Student: The target is the cell division protein ZapA from a Deltaproteobacteria bacterium, possibly just one domain of it. Where does the nanobody sit on it?

Target: MATKKSVSVRILDQTFHMTTDASPERVDKIAEFLSKNLQQAIMKSKSGSPYQAAILAALNITEKYFDAIEKQGELKSRVTEKSKKILGLLESAGSPAKHP

Starting nanobody: QVQLQESGGGLVQPGGSLRLSCAASGSPISGYWVGWYRQAPGKQREPVAISLTNGLLFYAEPVKGRFTISRDNAQNKVYLQMNSLKPEDTAVYYCWLSDVNGEEASWGQGTQVTVSS

Co-folded model of the target and the binder:
Amino acid sequence: MATKKSVSVRILDQTFHMTTDASPERVDKIAEFLSKNLQQAIMKSKSGSPYQAAILAALNITEKYFDAIEKQGELKSRVTEKSKKILGLLESAGSPAKHP
Amino acid sequence: QVQLQESGGGLVQPGGSLRLSCAASGSPISGYWVGWYRQAPGKQREPVAISLTNGLLFYAEPVKGRFTISRDNAQNKVYLQMNSLKPEDTAVYYCWLSDVNGEEASWGQGTQVTVSS
């Protein structure tokens, strides 16, 4: 079970308190990423509503999440195909007899 | 609840400068996000510059390096210094204010900025 710590995280001009097992470096990276997405949503929002800007940022992050899942699946497929090729090359090169 | 009034708009030549002022009344601005939006003819209103409560400043890409937003909490005013003005900056400029939750929001009436030879 990972050890959790209490941390303060600043996102834009707001401070949040949370418990996490992530490293301080990872927490900072998450906060920076979220703050940048919020800034982009604020500057694209026509309504002047911080709430609607937060929803737009959440939608953008969710789209990035699904894009990352899709790319992960493609990478797994490529690794599987290359592993099959490497294994075949090793077997063609004359593997030693295994077990009795 | 918070009333906003802009001033300082006008006609200016390309390359010129203007300083917009926004006077707030009803509450101190120190606890609010404040900023400037603009609406050009035939276009949607868009944010130009926003100041958060902690001093963070956001600018639209077309105005970075040319425009500067600032606050004067003692006089309860917000400013937009506009330098190196271009014809595409022509728009009605609106002062804006909101709390961080978006529960209180106010818009000024707008001030016309026209950049033309």

Tutor: It covers the target's loop at Leu12 and Asp13, the helix carrying Ile42 and Met43, and the loop running through Gly48 toward Pro50. Each chain is numbered sequentially, without an antibody scheme. All structures and outcomes here are predictions, with no binding measurements behind them.

Student: What happens with L52H in CDR2 and N101V in CDR3?

Tutor: That mutant ranks far lower than the start. The binder's Leu52 lies against the target's Leu12 and Asp13, while Asn101 only grazes the target's Tyr51. The mutant cannot be placed reliably, so its contacts are unknown. A polar histidine may suit Leu12 poorly, but either mutation could be responsible.

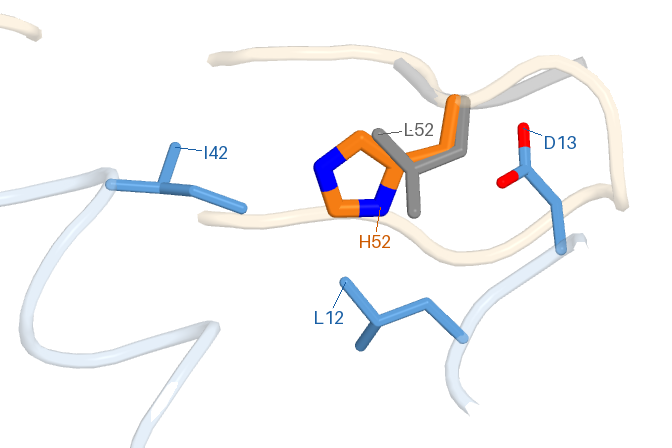
L52H overlaid on the earlier pose, with the old side chain gray, the new one orange, and target residues Leu12, Asp13 and Ile42 blue. Only one of the repeated predictions is pictured each time, with dashes for its possible hydrogen bonds; the description keeps to bonds found in a majority of the models.

Student: And G31I, in CDR1?

Tutor: It is predicted to be very harmful. Gly31 has no lasting contact with the target, and the mutant has no trustworthy pose, so contacts don't explain this. The loop may need glycine's small size or backbone freedom.

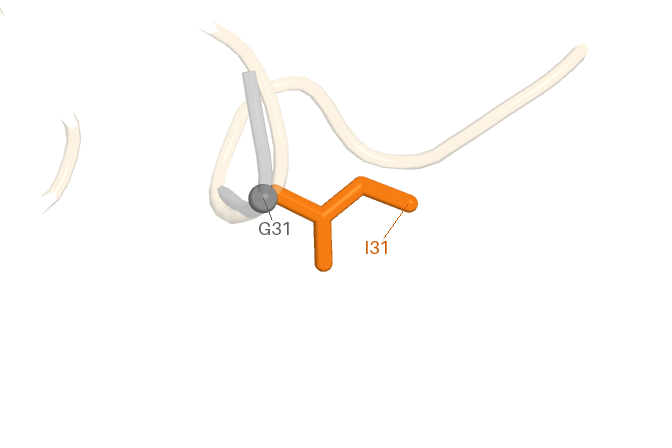
G31I overlaid on the earlier pose, with no target residue near enough to draw.

Student: How does F58N in CDR2 fare?

Tutor: It is predicted to be harmless, ranking about level with the start, and is not carried forward. Phe58 touches the target's Leu12, Gln39 and Met43. Asparagine gives up Leu12, keeps Met43 and hydrogen-bonds to Gln39, so a polar bond plausibly offsets the lost nonpolar contact.

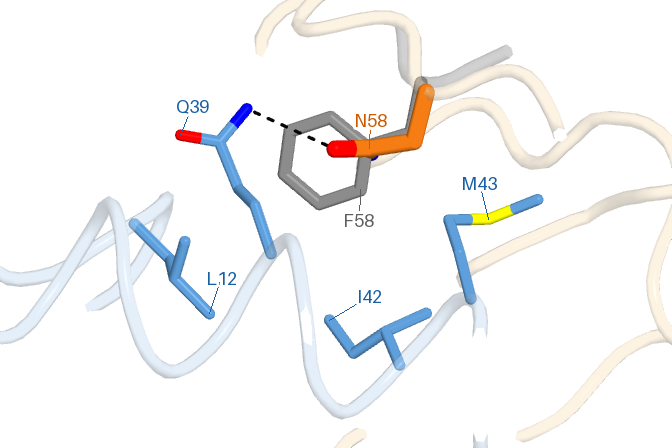
F58N with the target's Leu12, Gln39, Ile42 and Met43.

Student: What about T53L in CDR2 with V100I in CDR3?

Tutor: The pair ranks lower. Thr53 hydrogen-bonds to the target's Asp13 through both backbone and side chain. Leucine keeps the backbone bond and touches Asp13, but has no hydroxyl to offer the carboxylate. Ile100 meets the target's Gln14 as valine does, so the lost bond is the likelier cause, though it isn't isolated.

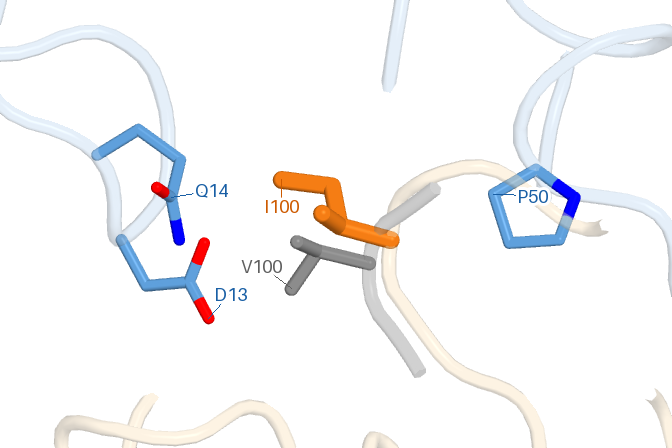
V100I with the target's Asp13, Gln14 and Pro50.

Student: And Y59W in CDR2 with W96Y in CDR3?

Tutor: Together they are predicted to be harmful. Either residue at 59 only brushes the target's Met43. Trp96 hydrogen-bonds to the backbone of the target's Gly48, whereas tyrosine rests there without that bond. The binder's Tyr37 gains bonds to the target's backbone at Ser45 and Gly48, but its Trp33 and Phe58 lose the target's Leu12. Those losses may outweigh the gains.

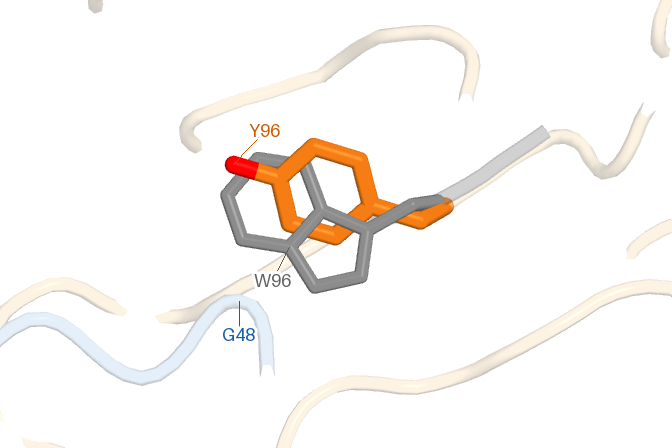
W96Y beside the target's Gly48.

Student: What do I50Q and L52F do in CDR2?

Tutor: This mutant ranks far lower. Ile50 normally meets the target's Met43, and Leu52 its Leu12 and Asp13; after the change, no dependable pose emerges. Glutamine may be too polar for the methionine, or phenylalanine too bulky for its space.

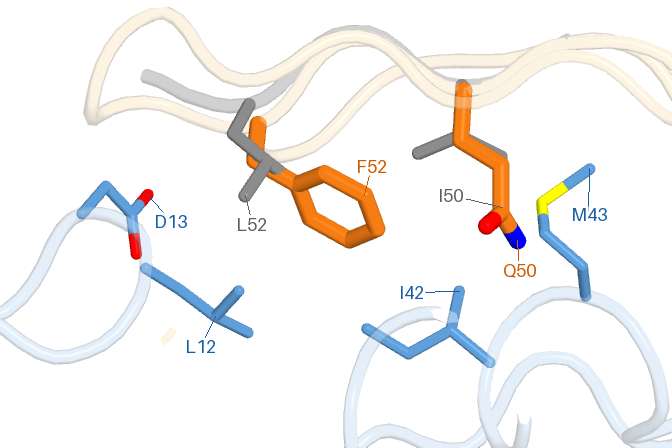
I50Q and L52F overlaid on the earlier pose, with the target's Leu12, Asp13, Ile42 and Met43.

Student: What about N101F in CDR3?

Tutor: It ranks higher and becomes the best design so far. Where asparagine skims the target's Tyr51, phenylalanine reaches its Leu38 and Ala54, nonpolar helix residues that suit an aromatic ring. The binder's Gly102 also gains a backbone-to-backbone hydrogen bond with Tyr51. These gains seem to outweigh the binder's Asn54 and Phe58 losing their contacts with the target's Leu12.

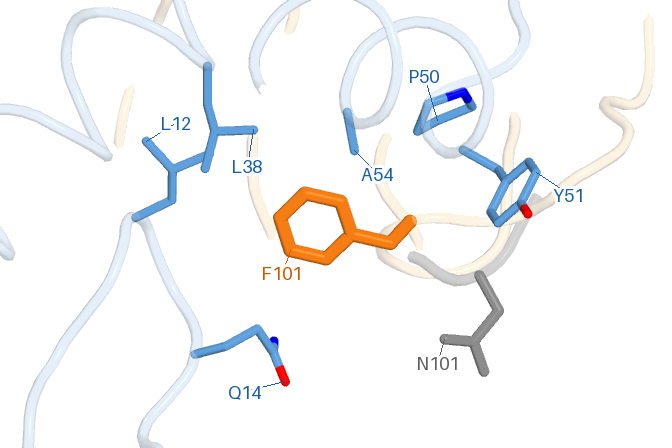
N101F among target residues including Leu38, Tyr51 and Ala54.

Student: With Phe101 kept, what comes of L56F in CDR2 and V100T in CDR3?

Tutor: They are predicted to be very harmful. Leu56 lies against the target's Leu12 and Val100 against its Gln14, but the mutant's placement is uncertain. Added bulk at 56 or added polarity at 100 could be the cause.

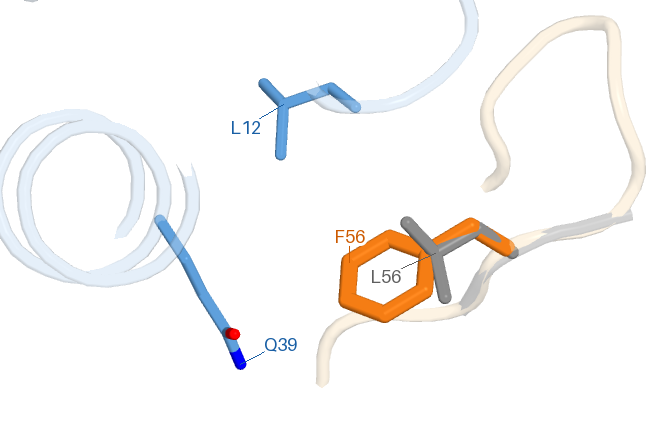
L56F overlaid on the earlier pose, near the target's Leu12 and Gln39.

Student: And N54T, in CDR2?

Tutor: That ranks far lower than the best design so far. Asn54 sits against the target's Asp13, and with threonine there is no reliable complex to inspect. Branching close to the backbone may disturb a turn that asparagine accommodates easily.

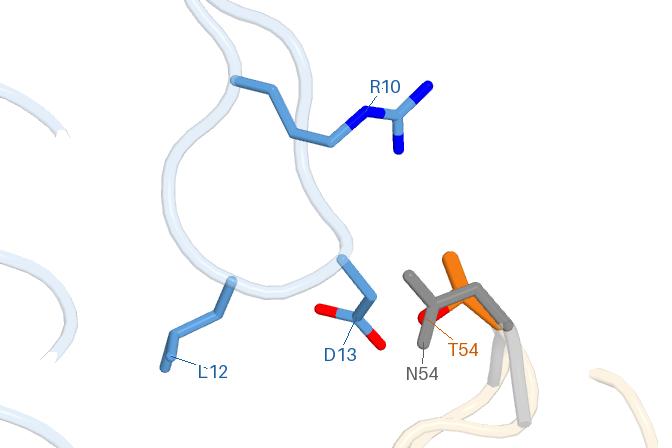
N54T overlaid on the earlier pose, with the target's Arg10, Leu12 and Asp13.

Student: How about L52R in CDR2 with A105N in CDR3?

Tutor: This pair also ranks far lower. Leu52 contacts the target's Leu12 and Asp13, Ala105 just reaches its Gly48, and the new contacts cannot be assigned. Arginine might seem a partner for Asp13, yet every mutant replacing Leu52 so far fares badly. Each carries another mutation, however, so the need for leucine remains an inference.

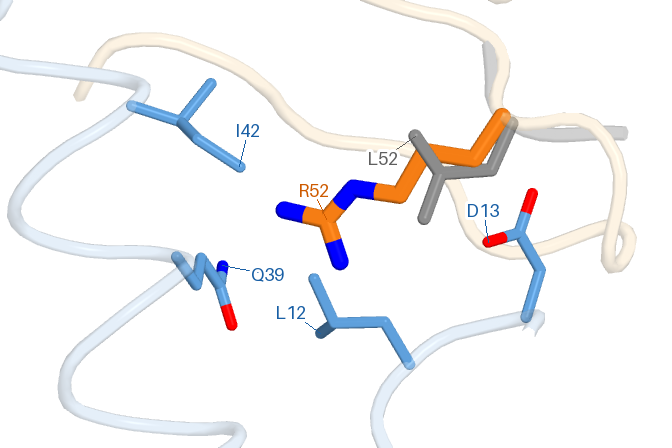
L52R overlaid on the earlier pose, with the target's Leu12, Asp13, Gln39 and Ile42.

Student: What does A105G do alone?

Tutor: It is predicted to be very harmful. Alanine's faint contact with the target's Gly48 hardly explains that, and the mutant has no convincing pose. Glycine may leave CDR3 too flexible.

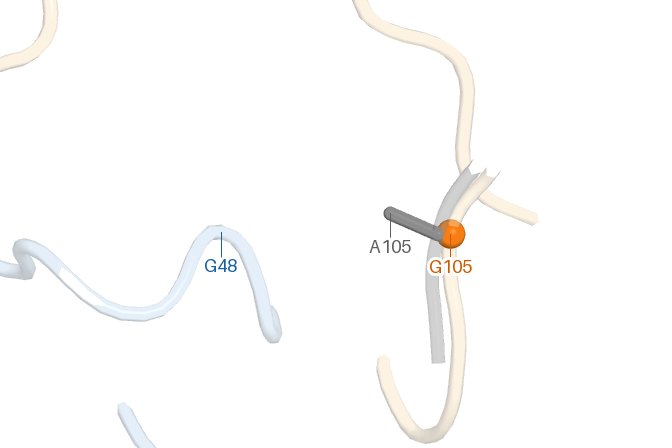
A105G overlaid on the earlier pose, beside the target's Gly48.

Student: And W33H, in CDR1?

Tutor: The mutant ranks far lower. Trp33 spans the target's Leu12, Asp13, Ile42 and Pro50 and hydrogen-bonds to Asp13. Histidine yields no dependable placement. It can form hydrogen bonds too, but its smaller ring probably cannot bridge these separate parts of the site.

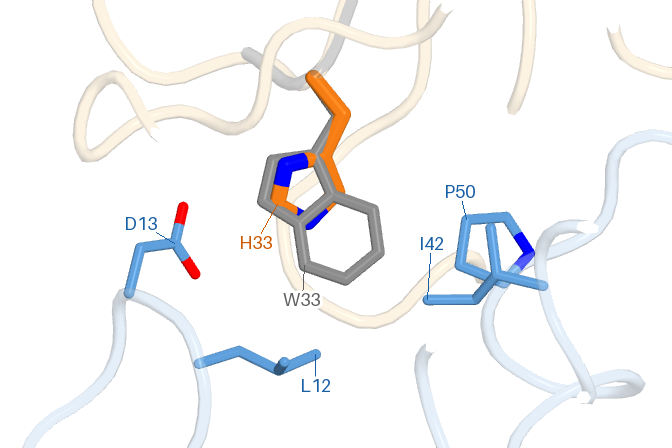
W33H overlaid on the earlier pose, with the target's Leu12, Asp13, Ile42 and Pro50.

Student: What happens with P28S in CDR1 and V100P in CDR3?

Tutor: They are predicted to be helpful, and both join Phe101 in the best design so far. Neither residue at 28 engages the target steadily. Pro100 keeps valine's contact with the target's Gln14, while Phe101 now also reaches the target's Leu12 and Gln14. Proline may hold CDR3 in a shape that seats the ring better, although neither mutation can take sole credit.

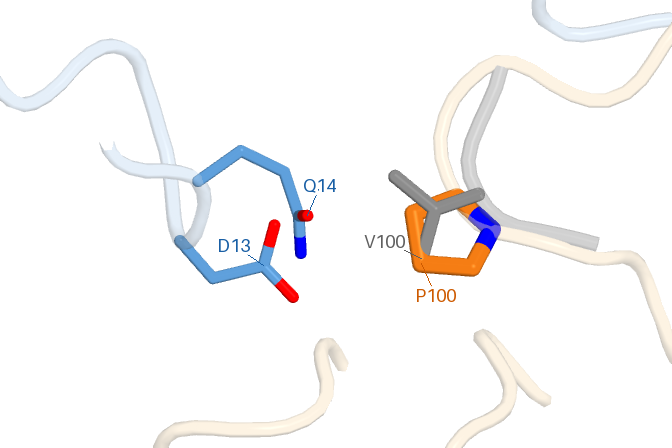
V100P with the target's Asp13 and Gln14.

Student: How does E103P in CDR3 fare?

Tutor: It ranks lower. Glu103 makes a backbone hydrogen bond to the target's Ser49 and leans on its Tyr51. Proline keeps the bond but loses Tyr51, perhaps for lack of reach. A new contact between the binder's Phe58 and the target's Ile42 apparently doesn't compensate.

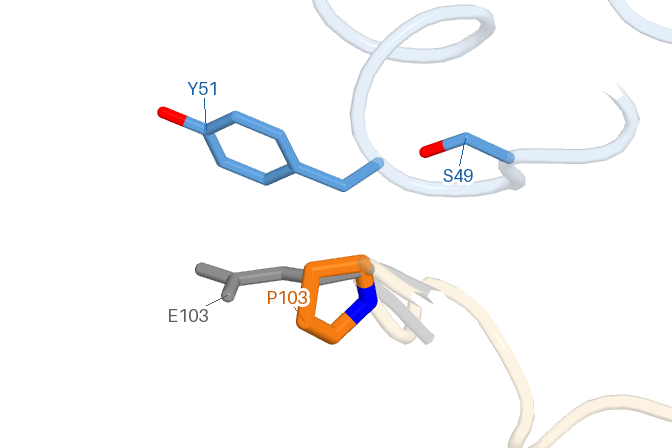
E103P with the target's Ser49 and Tyr51.

Student: And L56P in CDR2 with E104Y in CDR3?

Tutor: The combination is predicted to be harmful. Proline loses Leu56's by now marginal contact with the target's Leu12, and position 104 has no steady partner either way. The binder's Asn54, Trp96 and Phe101 lose the target's Asp13, Pro50 and Leu12, respectively, while its Thr53 and Phe58 gain packing against Asp13 and Ile42. This suggests a shifted fit, which either mutation could cause.

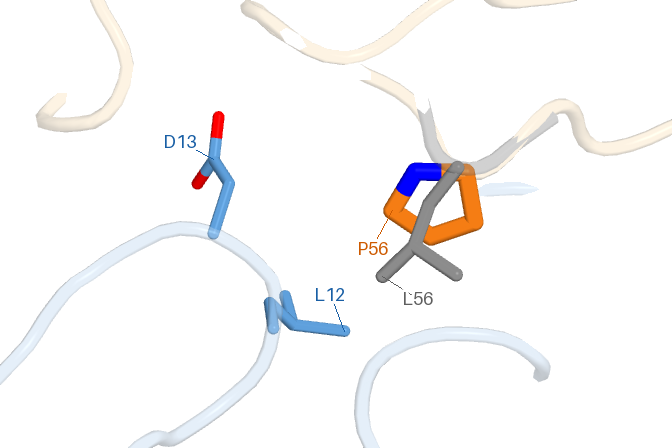
L56P near the target's Leu12 and Asp13.

Student: What about E103P and E104Y together?

Tutor: That mutant ranks far lower. Pro103 holds neither of glutamate's target partners, Ser49 and Tyr51, and Tyr104 finds none. The binder's Leu52 and Phe101 lose the target's Leu12, and Pro100 loses the target's Gln14, although Asn54 regains its bond to the Leu12 backbone. The drop exceeds that for E103P alone, so Tyr104 appears to add harm here, possibly through loop shape.

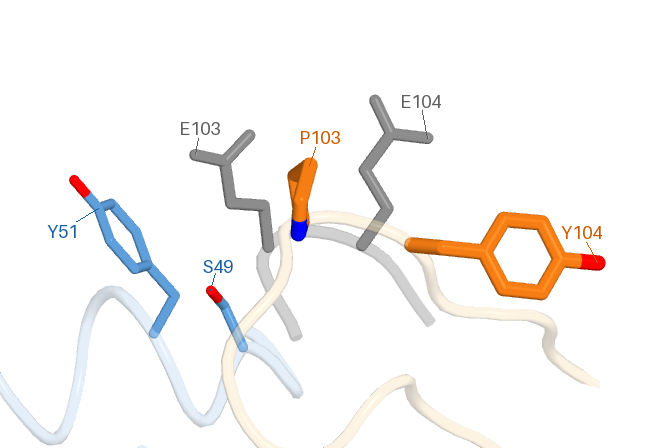
E103P and E104Y with the target's Ser49 and Tyr51.

Student: Which design is best overall?

Tutor: The one carrying P28S, V100P and N101F. It ranks far higher than the start, and its interface is predicted with confidence.

Final nanobody: QVQLQESGGGLVQPGGSLRLSCAASGSSISGYWVGWYRQAPGKQREPVAISLTNGLLFYAEPVKGRFTISRDNAQNKVYLQMNSLKPEDTAVYYCWLSDPFGEEASWGQGTQVTVSS

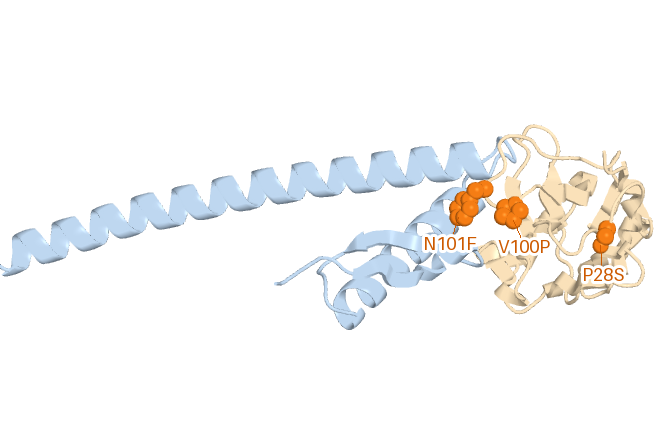
The whole final complex, with the target pale blue, the binder pale orange, and the side chains changed by P28S, V100P and N101F as orange spheres.

Student: What does this target want from a binder?

Tutor: The predictions favor large aromatic side chains at binder positions 33 and 101. Trp33 bridges the site, and Phe101 settles among the target's Leu12, Gln14, Phe16 and Leu38, perhaps helped by Pro100. Around the target's Leu12 and Asp13, they favor Asn54 and, on evidence from paired mutations, aliphatic Leu52 and the hydroxyl of Thr53. Paired mutations likewise point to nonpolar Ile50 against the target's Met43 and to Trp96 donating a hydrogen bond to its Gly48. The binder's Gly102 backbone and long Glu103 engage the target's Tyr51, while position 58 accepts either phenylalanine or asparagine.

The predictions argue against shrinking Trp33, or putting threonine at 54 or proline at 103. They also favor keeping the binder's Gly31 and Ala105, which show that a residue with little or no target contact is not necessarily free to change.